Substitutions in a minibinder against 6-carboxy-5,6,7,8-tetrahydropterin synthase

The target was 6-carboxy-5,6,7,8-tetrahydropterin synthase from the Parcubacteria group.

Target sequence: MKAVYLTKRFHFESAHRMLNTNFSEAENDEYFGKCQNVHGHNYVLEVTVAGIIDPEKGYFVNLHDLLSDIQNKVIDKIDHQYLNDILPGCKNKPVTIEVVSRWIWNNLNKELPQYNFYKLRLWETPDNSVEIYK

Starting binder sequence: GALPELPPNVWYAMFIEHRGYRVIVFKDDNGKYDFMIFDKNGKKRYFNSKDESDDEDDVLFKLRLALKEIIKEDERKQ

The predicted pose of the binder on its target:
């Protein structure tokens, strides 16, 4: 049986900043520029699950359950939030798109182990994205 | 998307796209994190095996420093 891949798209809005409180003001200006100030993005998240089609049902995952589970267990935790306060250990550290992506990936796998998550892709702008693979 | 060539024995991969540049973060068999940077033409612009680290966050910081310098150089030529 060949694996089938299903990708679903989510949107959420969050604020963050890229500031390390252990660095001097000059160092934060050099490393992060204006991203050290609190700002936000309209994020786009794509989550891909893999599976084998059940020959009697003709599908491998209940789409309504998948969408609801990801929304309730992952997206709702970060939507309309200030991410530096939400992500563990990040209050005093820069919250970058790669850090947010890693948190989402870990949270998906921790909270929803019934699914075989293959990949995610997160955009903070059309030109800035991260992909993580299983 | 199209993935750049990965080193052998990669078992973890994060692919960052930033302003047309691509960064690959990977973990080798020894559990060390490292990264590579490619420009929008697919040319490898950075790899230094001495940047490897047990700490993923150290690599994430180092990659941003390296990427910032590459972008500065390319924009200076504009």
């Amino acid at each position: 049986m060949k694996a089938v891949y299903l990708t679903k798209r989510f949107h959420f809005e969050s604020a963050h900043r890229m500031l390390n409180t252990n660095f001097s003001e000059a160092e934060n200006d050099e490393y992060f520029g204006k991203c050290q100030n609190v700002h936000g993005h309209n994020y786009v998240l794509e989550v891909t699950v893999a599976g084998i089609i059940d020959p009697e049902k003709g599908y491998f995952v209940n789409l309504h359950d998948l969408l609801s589970d990801i929304q309730n267990k992952v997206i709702d935790k970060i939507d309309h939030q200030y991410l530096n306060d939400i992500l563990p250990g990040c209050k005093n550290k820069p919250v970058t798109i790669e850090v947010v992506s890693r948190w989402i990936w870990n949270n998906l796998n921790k909270e929803l182990p019934q699914y075989n998550f293959y990949k995610l892709r997160l955009w903070e702008t059309p030109d800035n994205s991260v992909e993580i693979y299983k | 998307g199209a993935l750049p060539e990965l080193p052998p024995n990669v078992w973890y991969a994060m692919f960052i796209e930033h302003r047309g540049y691509r960064v690959i973060v990977f973990k080798d068999d020894n559990g060390k994190y490292d990264f590579m940077i490619f420009d929008k033409n697919g040319k490898k612009r950075y790899f230094n095996s001495k940047d490897e680290s047990d700490d993923e966050d150290d690599v994430l910081f180092k990659l941003r420093l390296a990427l910032k310098e590459i972008i500065k150089e390319d924009e200076r030529k504009q």

All structures were computed, so every effect on binding is a prediction rather than a measurement.

Candidate 1. The modelled interface after changing binder Glu17 to Asp was about as stable as before. The shorter acid kept the salt bridge to target Arg121 and the backbone pairing with target Ser129, adding a hydrogen bond to that serine. Either acid apparently suited this strand position, and the starting design remained the running best.

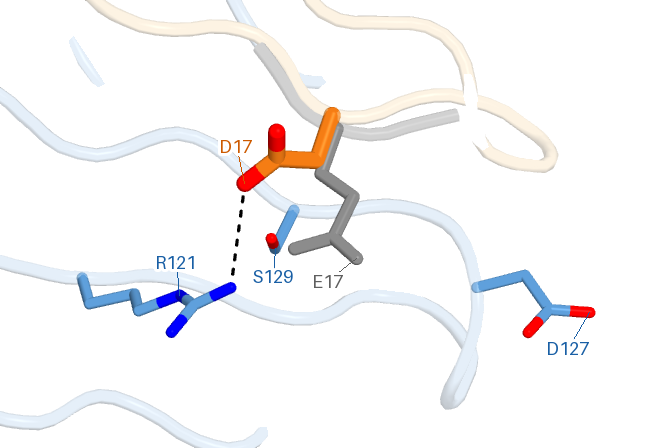
Binder Glu17 to Asp near target Arg121, Asp127 and Ser129, with the old side chain gray, the new one orange and target residues blue. Here and below, any dashes link polar atoms that lie close in one sampled model; the text follows the consensus of the predictions, so the two can differ.

Candidate 2. For Gly1 to His, Glu56 to Tyr, Asp57 to Trp and Phe61 to Leu, the call was that predicted binding fell sharply. The aromatics at helix positions 56 and 57 packed against the target but gave up the acids' salt bridges to its Arg102. Binder Arg64 also lost its bridge to target Glu98. Packing may have been a poor trade for charge pairing, though no substitution was isolated.

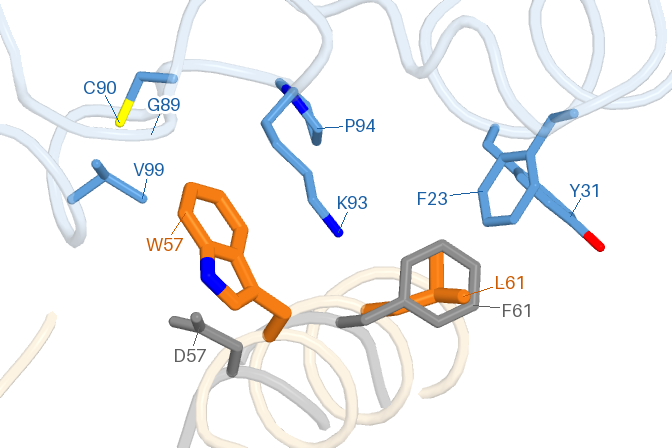
Binder Asp57 to Trp and Phe61 to Leu, with target Phe23, Tyr31, Lys93, Pro94 and Val99.

Candidate 3. Phe61 to Met rendered the binder much less potent in the prediction. Methionine still lay against target Phe23 and Tyr31 and also reached Phe32, so the contacts did not explain the drop.

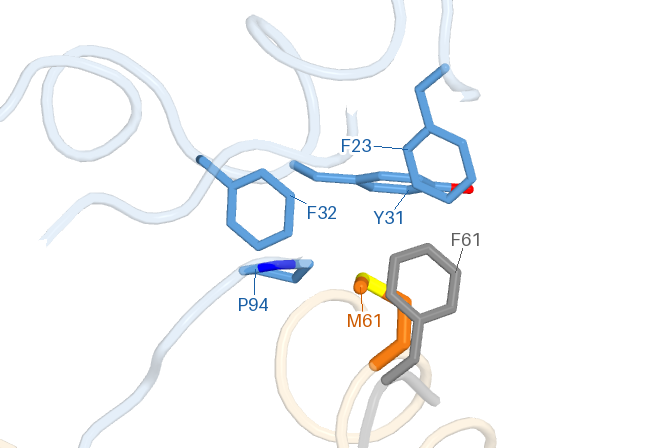
Binder Phe61 to Met beside target Phe23, Tyr31, Phe32 and Pro94.

Candidate 4. The interface after Met14 to Ser, Leu60 to Tyr and Arg64 to Lys was predicted to be far less stable, and the binder could not be placed reliably. Met14 had covered target Glu98, Val130 and Ile132 from the strand, while Leu60 and Arg64 met Glu98 from the helix. Disturbing that shared patch from both sides was a plausible cause.

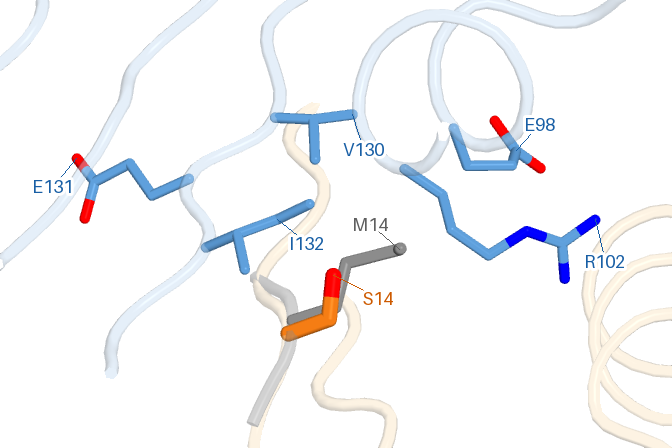
Binder Met14 to Ser, overlaid on the earlier pose, near target Glu98, Val130 and Ile132.

Candidate 5. With His18 to Ser, predicted binding went down. Serine preserved the hydrogen bond to target Asn128 but not the ring's packing against it, and binder Arg19 lost its backbone hydrogen bond to the same residue. The end of the strand seemed to need more than a small polar group.

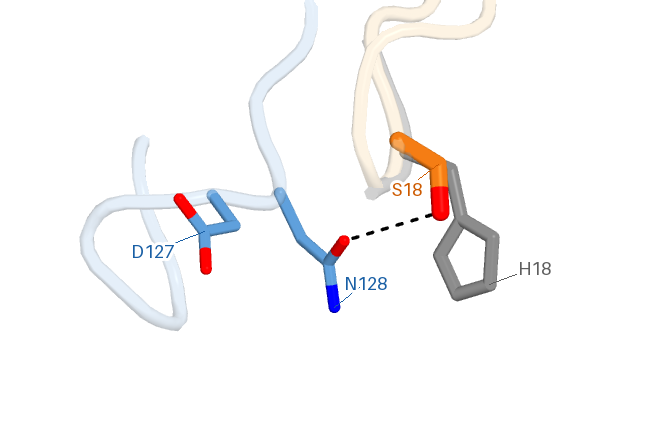
Binder His18 to Ser beside target Asp127 and Asn128.

Candidate 6. Glu17 to Asn, Glu56 to Tyr and Leu60 to Tyr left the binder far weaker in the model, with no dependable pose. The acids that had paired with target Arg121 and Arg102 were gone. Tyr60 was common to both unplaceable candidates, suggesting crowding near target Glu98 without proving it.

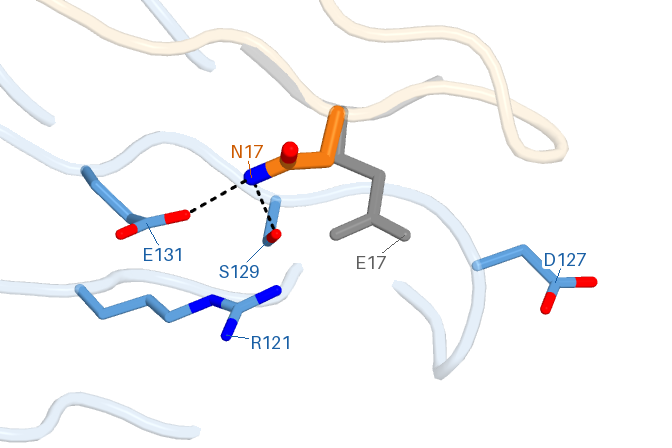
Binder Glu17 to Asn near target Arg121, Ser129 and Glu131.

Candidate 7. The interface after Lys68 to His was computed to be more stable. Lysine had only grazed target Glu30 and Tyr31 from the helix, whereas histidine packed against both and hydrogen-bonded to Glu30, including its backbone. A compact polar ring probably fitted there better than a flexible chain. Although binder Glu17 lost its bridge to target Arg121, this became the running best.

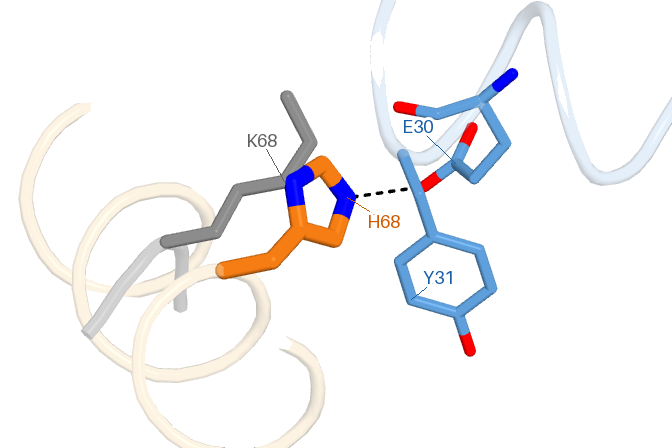
Binder Lys68 to His beside target Glu30 and Tyr31.

Candidate 8. The call for Tyr12 to Asp, Ala13 to Pro and Glu17 to His was a rise in predicted binding. In the loop before the strand, Asp12 made a backbone hydrogen bond to target Arg102, where tyrosine had merely brushed Ile132. Pro13 kept the backbone bond to target Tyr133 and added packing. His17 stayed paired with target Ser129, rested on it and on Glu131, and hydrogen-bonded to the latter. The credit could not be divided, and all three entered the running best.

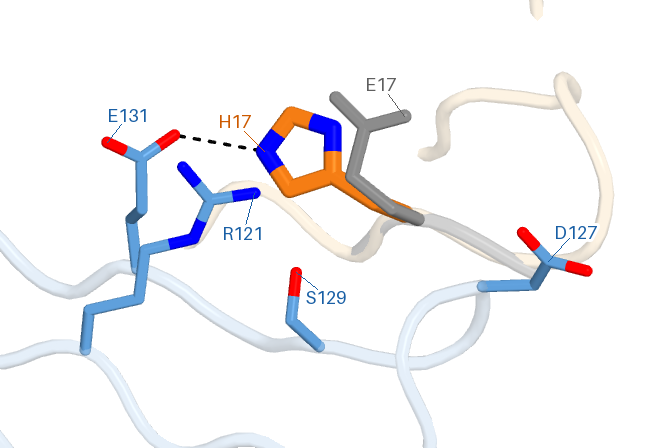
Binder Glu17 to His near target Arg121, Ser129 and Glu131.

Candidate 9. Asp12 to Asn, Ile16 to Met, Glu56 to Asp and Leu65 to Phe greatly reduced the binder's expected potency. Met16 and Asp56 kept their predecessors' contacts. Asn12 exchanged target Arg102 for the backbone of Tyr133, Phe65 lost target Phe23, and binder His68 lost its bond to the target Glu30 backbone. Either the loop or the helix could have been responsible.

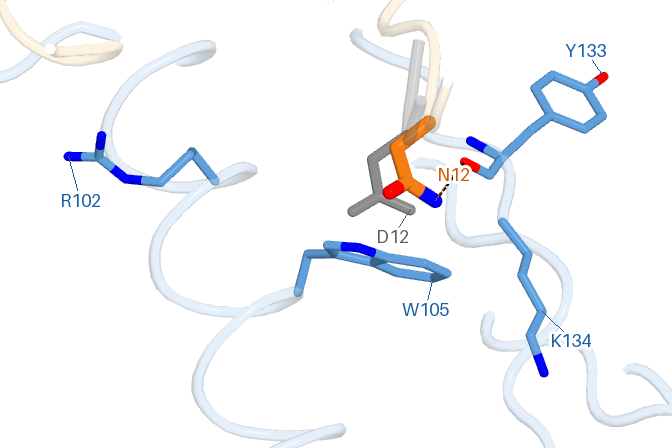
Binder Asp12 to Asn near target Arg102, Trp105, Tyr133 and Lys134.

Candidate 10. After Phe15 to Leu, the modelled interface was about as stable as in the running best, which stood. Side-chain packing moved from target Tyr133 to Glu131, while the backbone pairing with Glu131 persisted. An aromatic ring appeared unnecessary here.

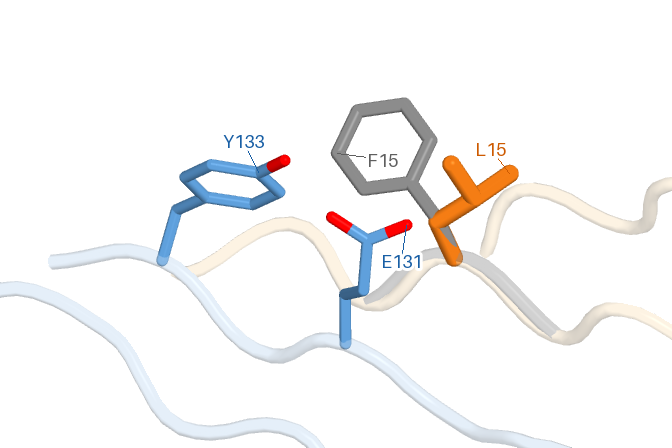
Binder Phe15 to Leu beside target Glu131 and Tyr133.

Candidate 11. For Arg19 to Ala, Arg64 to Ser and Glu69 to Gln, predicted binding dropped steeply. Ala19 retained the backbone bond to target Asp127, and Gln69 removed a like-charge pairing with target Glu30. However, Ser64 lost arginine's bridge to target Glu98 and its packing on Thr96, and binder His68 no longer hydrogen-bonded to Glu30. These helix losses seemed the likeliest cause.

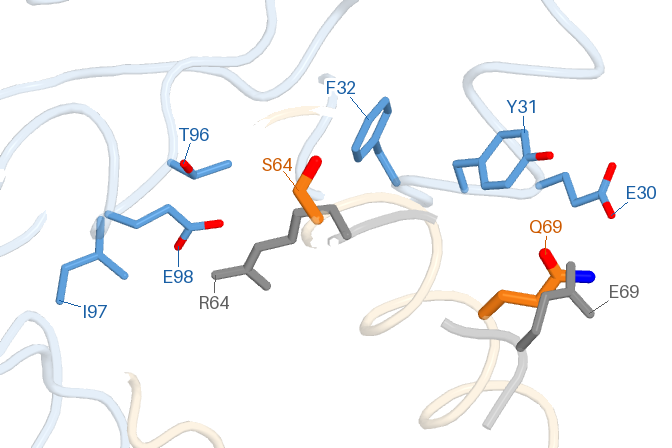
Binder Arg64 to Ser and Glu69 to Gln, with target Glu30, Tyr31, Thr96 and Glu98.

Candidate 12. His17 to Glu, Phe61 to Leu and Leu63 to Met made the binder neither more nor less potent in the prediction. Glu17 kept only its backbone pairing with target Ser129, and Leu61 held target Phe23 but let go of Asn20 and Pro94. Met63's new packing on target Glu98 may have compensated. None was carried forward.

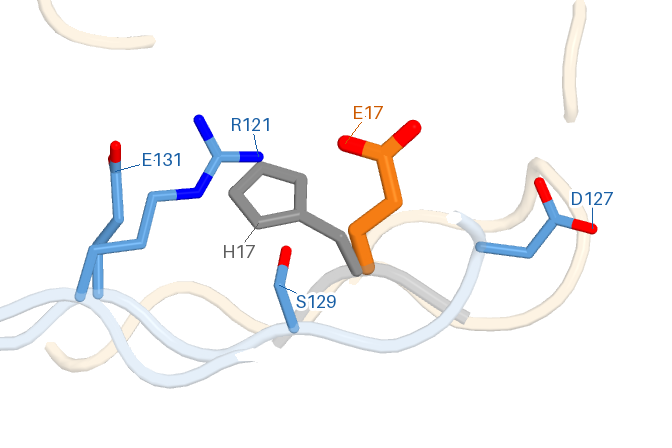
Binder His17 to Glu near target Arg121, Ser129 and Glu131.

Candidate 13. The interface after Asp12 to Asn, Leu60 to Ile, Leu63 to Met and Glu69 to Asp was predicted to be less stable. Asn12 again lost the bond to target Arg102, and Ile60 no longer reached target Val99. Met63 packed against target Glu98, apparently without making up the difference, while Asp69 scarcely met the target.

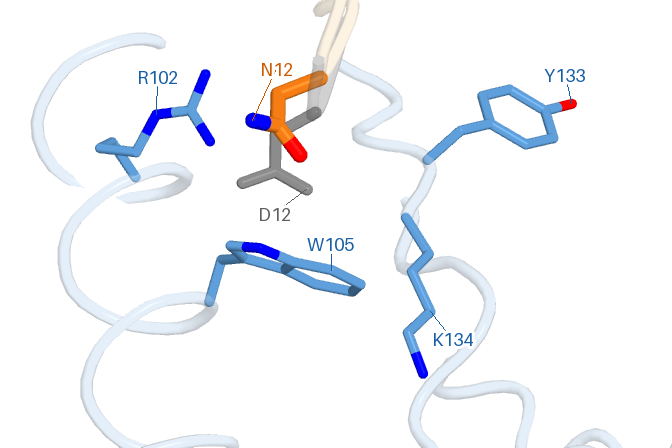
Binder Asp12 to Asn with target Arg102, Trp105, Tyr133 and Lys134.

Candidate 14. The call for Glu56 to His, Arg64 to Tyr and Glu69 to Tyr was a large fall in computed binding. The new rings made only glancing contact, and the salt bridges to target Arg102 and Glu98 disappeared. As in candidate 11, removing the like charge near target Glu30 did not rescue a design lacking binder Arg64.

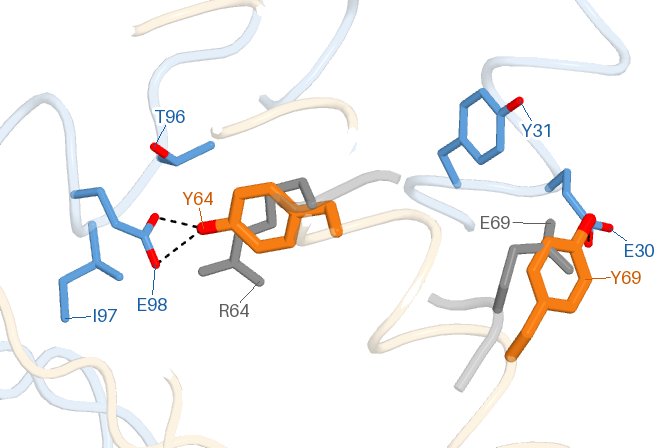
Binder Arg64 to Tyr and Glu69 to Tyr, with target Glu30, Tyr31, Thr96 and Glu98.

Candidate 15. Phe61 to Gly left the binder's predicted potency about level, and the running best stood. Glycine surrendered all the packing against target Asn20, Phe23 and Pro94. The contacts could not explain why this was tolerated when methionine, in the starting design, was not.

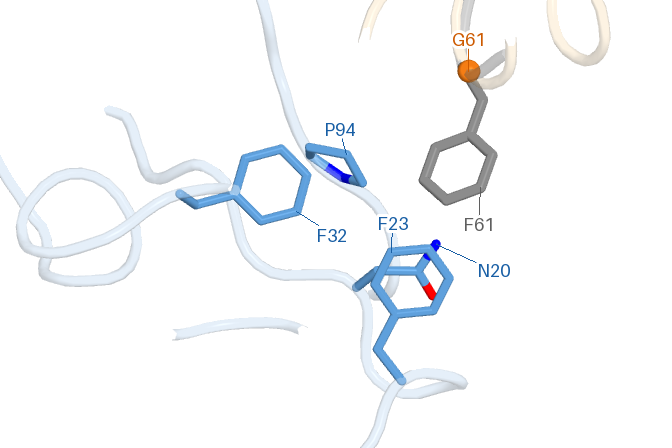
Binder Phe61 to Gly near target Asn20, Phe23, Phe32 and Pro94.

Candidate 16. The modelled interface after Leu6 to Ile, Phe15 to Leu, Phe61 to Leu and Leu65 to Met was more stable. Ile6 brought a previously unengaged loop position against target Asn109. Binder Trp11 gained packing on target Arg102, and binder Asp12 hydrogen-bonded to and packed against target Trp105. Leu15 and Leu61 repeated their earlier contacts, and Met65 kept leucine's packing on target Phe23 and Tyr31. Closer seating of the loop may have explained the gain, though no single substitution could be credited. All four were kept.

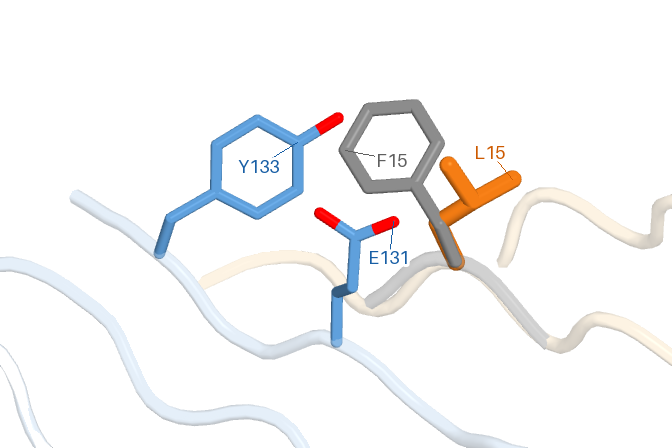
Binder Phe15 to Leu with target Glu131 and Tyr133.

Candidate 16 was the best overall, with predicted binding far above the start and a confidently modelled interface. It combined the substitutions of candidates 7, 8 and 16.

Final binder sequence: GALPEIPPNVWDPMLIHHRGYRVIVFKDDNGKYDFMIFDKNGKKRYFNSKDESDDEDDVLLKLRMALHEIIKEDERKQ

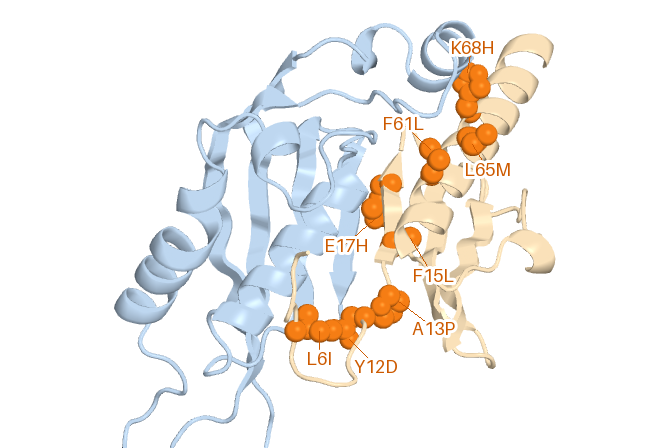
The final complex, with the target pale blue, the binder pale orange and side chains that differ from the start as orange spheres.

The predictions favored a binder whose residues 13 to 19 paired through the backbone with target residues 127 to 133. Along that stretch, hydrophobic Met14 and Ile16 covered target Glu98 and Val130, and His18 was preferred to serine against target Asn128. Position 15 accepted leucine or phenylalanine, and position 17 an acid or histidine. In the preceding loop, designs with Asp12, near target Arg102 and Trp105, fared better than those with asparagine.

On the binder's helix, the predictions favored Glu56 opposite target Arg102, Arg64 opposite target Glu98, Leu60 against target Glu98 and Val99, and a flexible nonpolar residue at 65 against target Phe23 and Tyr31. Every candidate altering position 56, 60 or 64 did worse, even with similar side chains, though always alongside other substitutions. The clearest single gain was His68 against target Glu30 and Tyr31. The changes to avoid were aromatics in place of the helix's salt bridges, tyrosine at 60 and, at least in the starting design, methionine at 61, a position where contacts were a poor guide.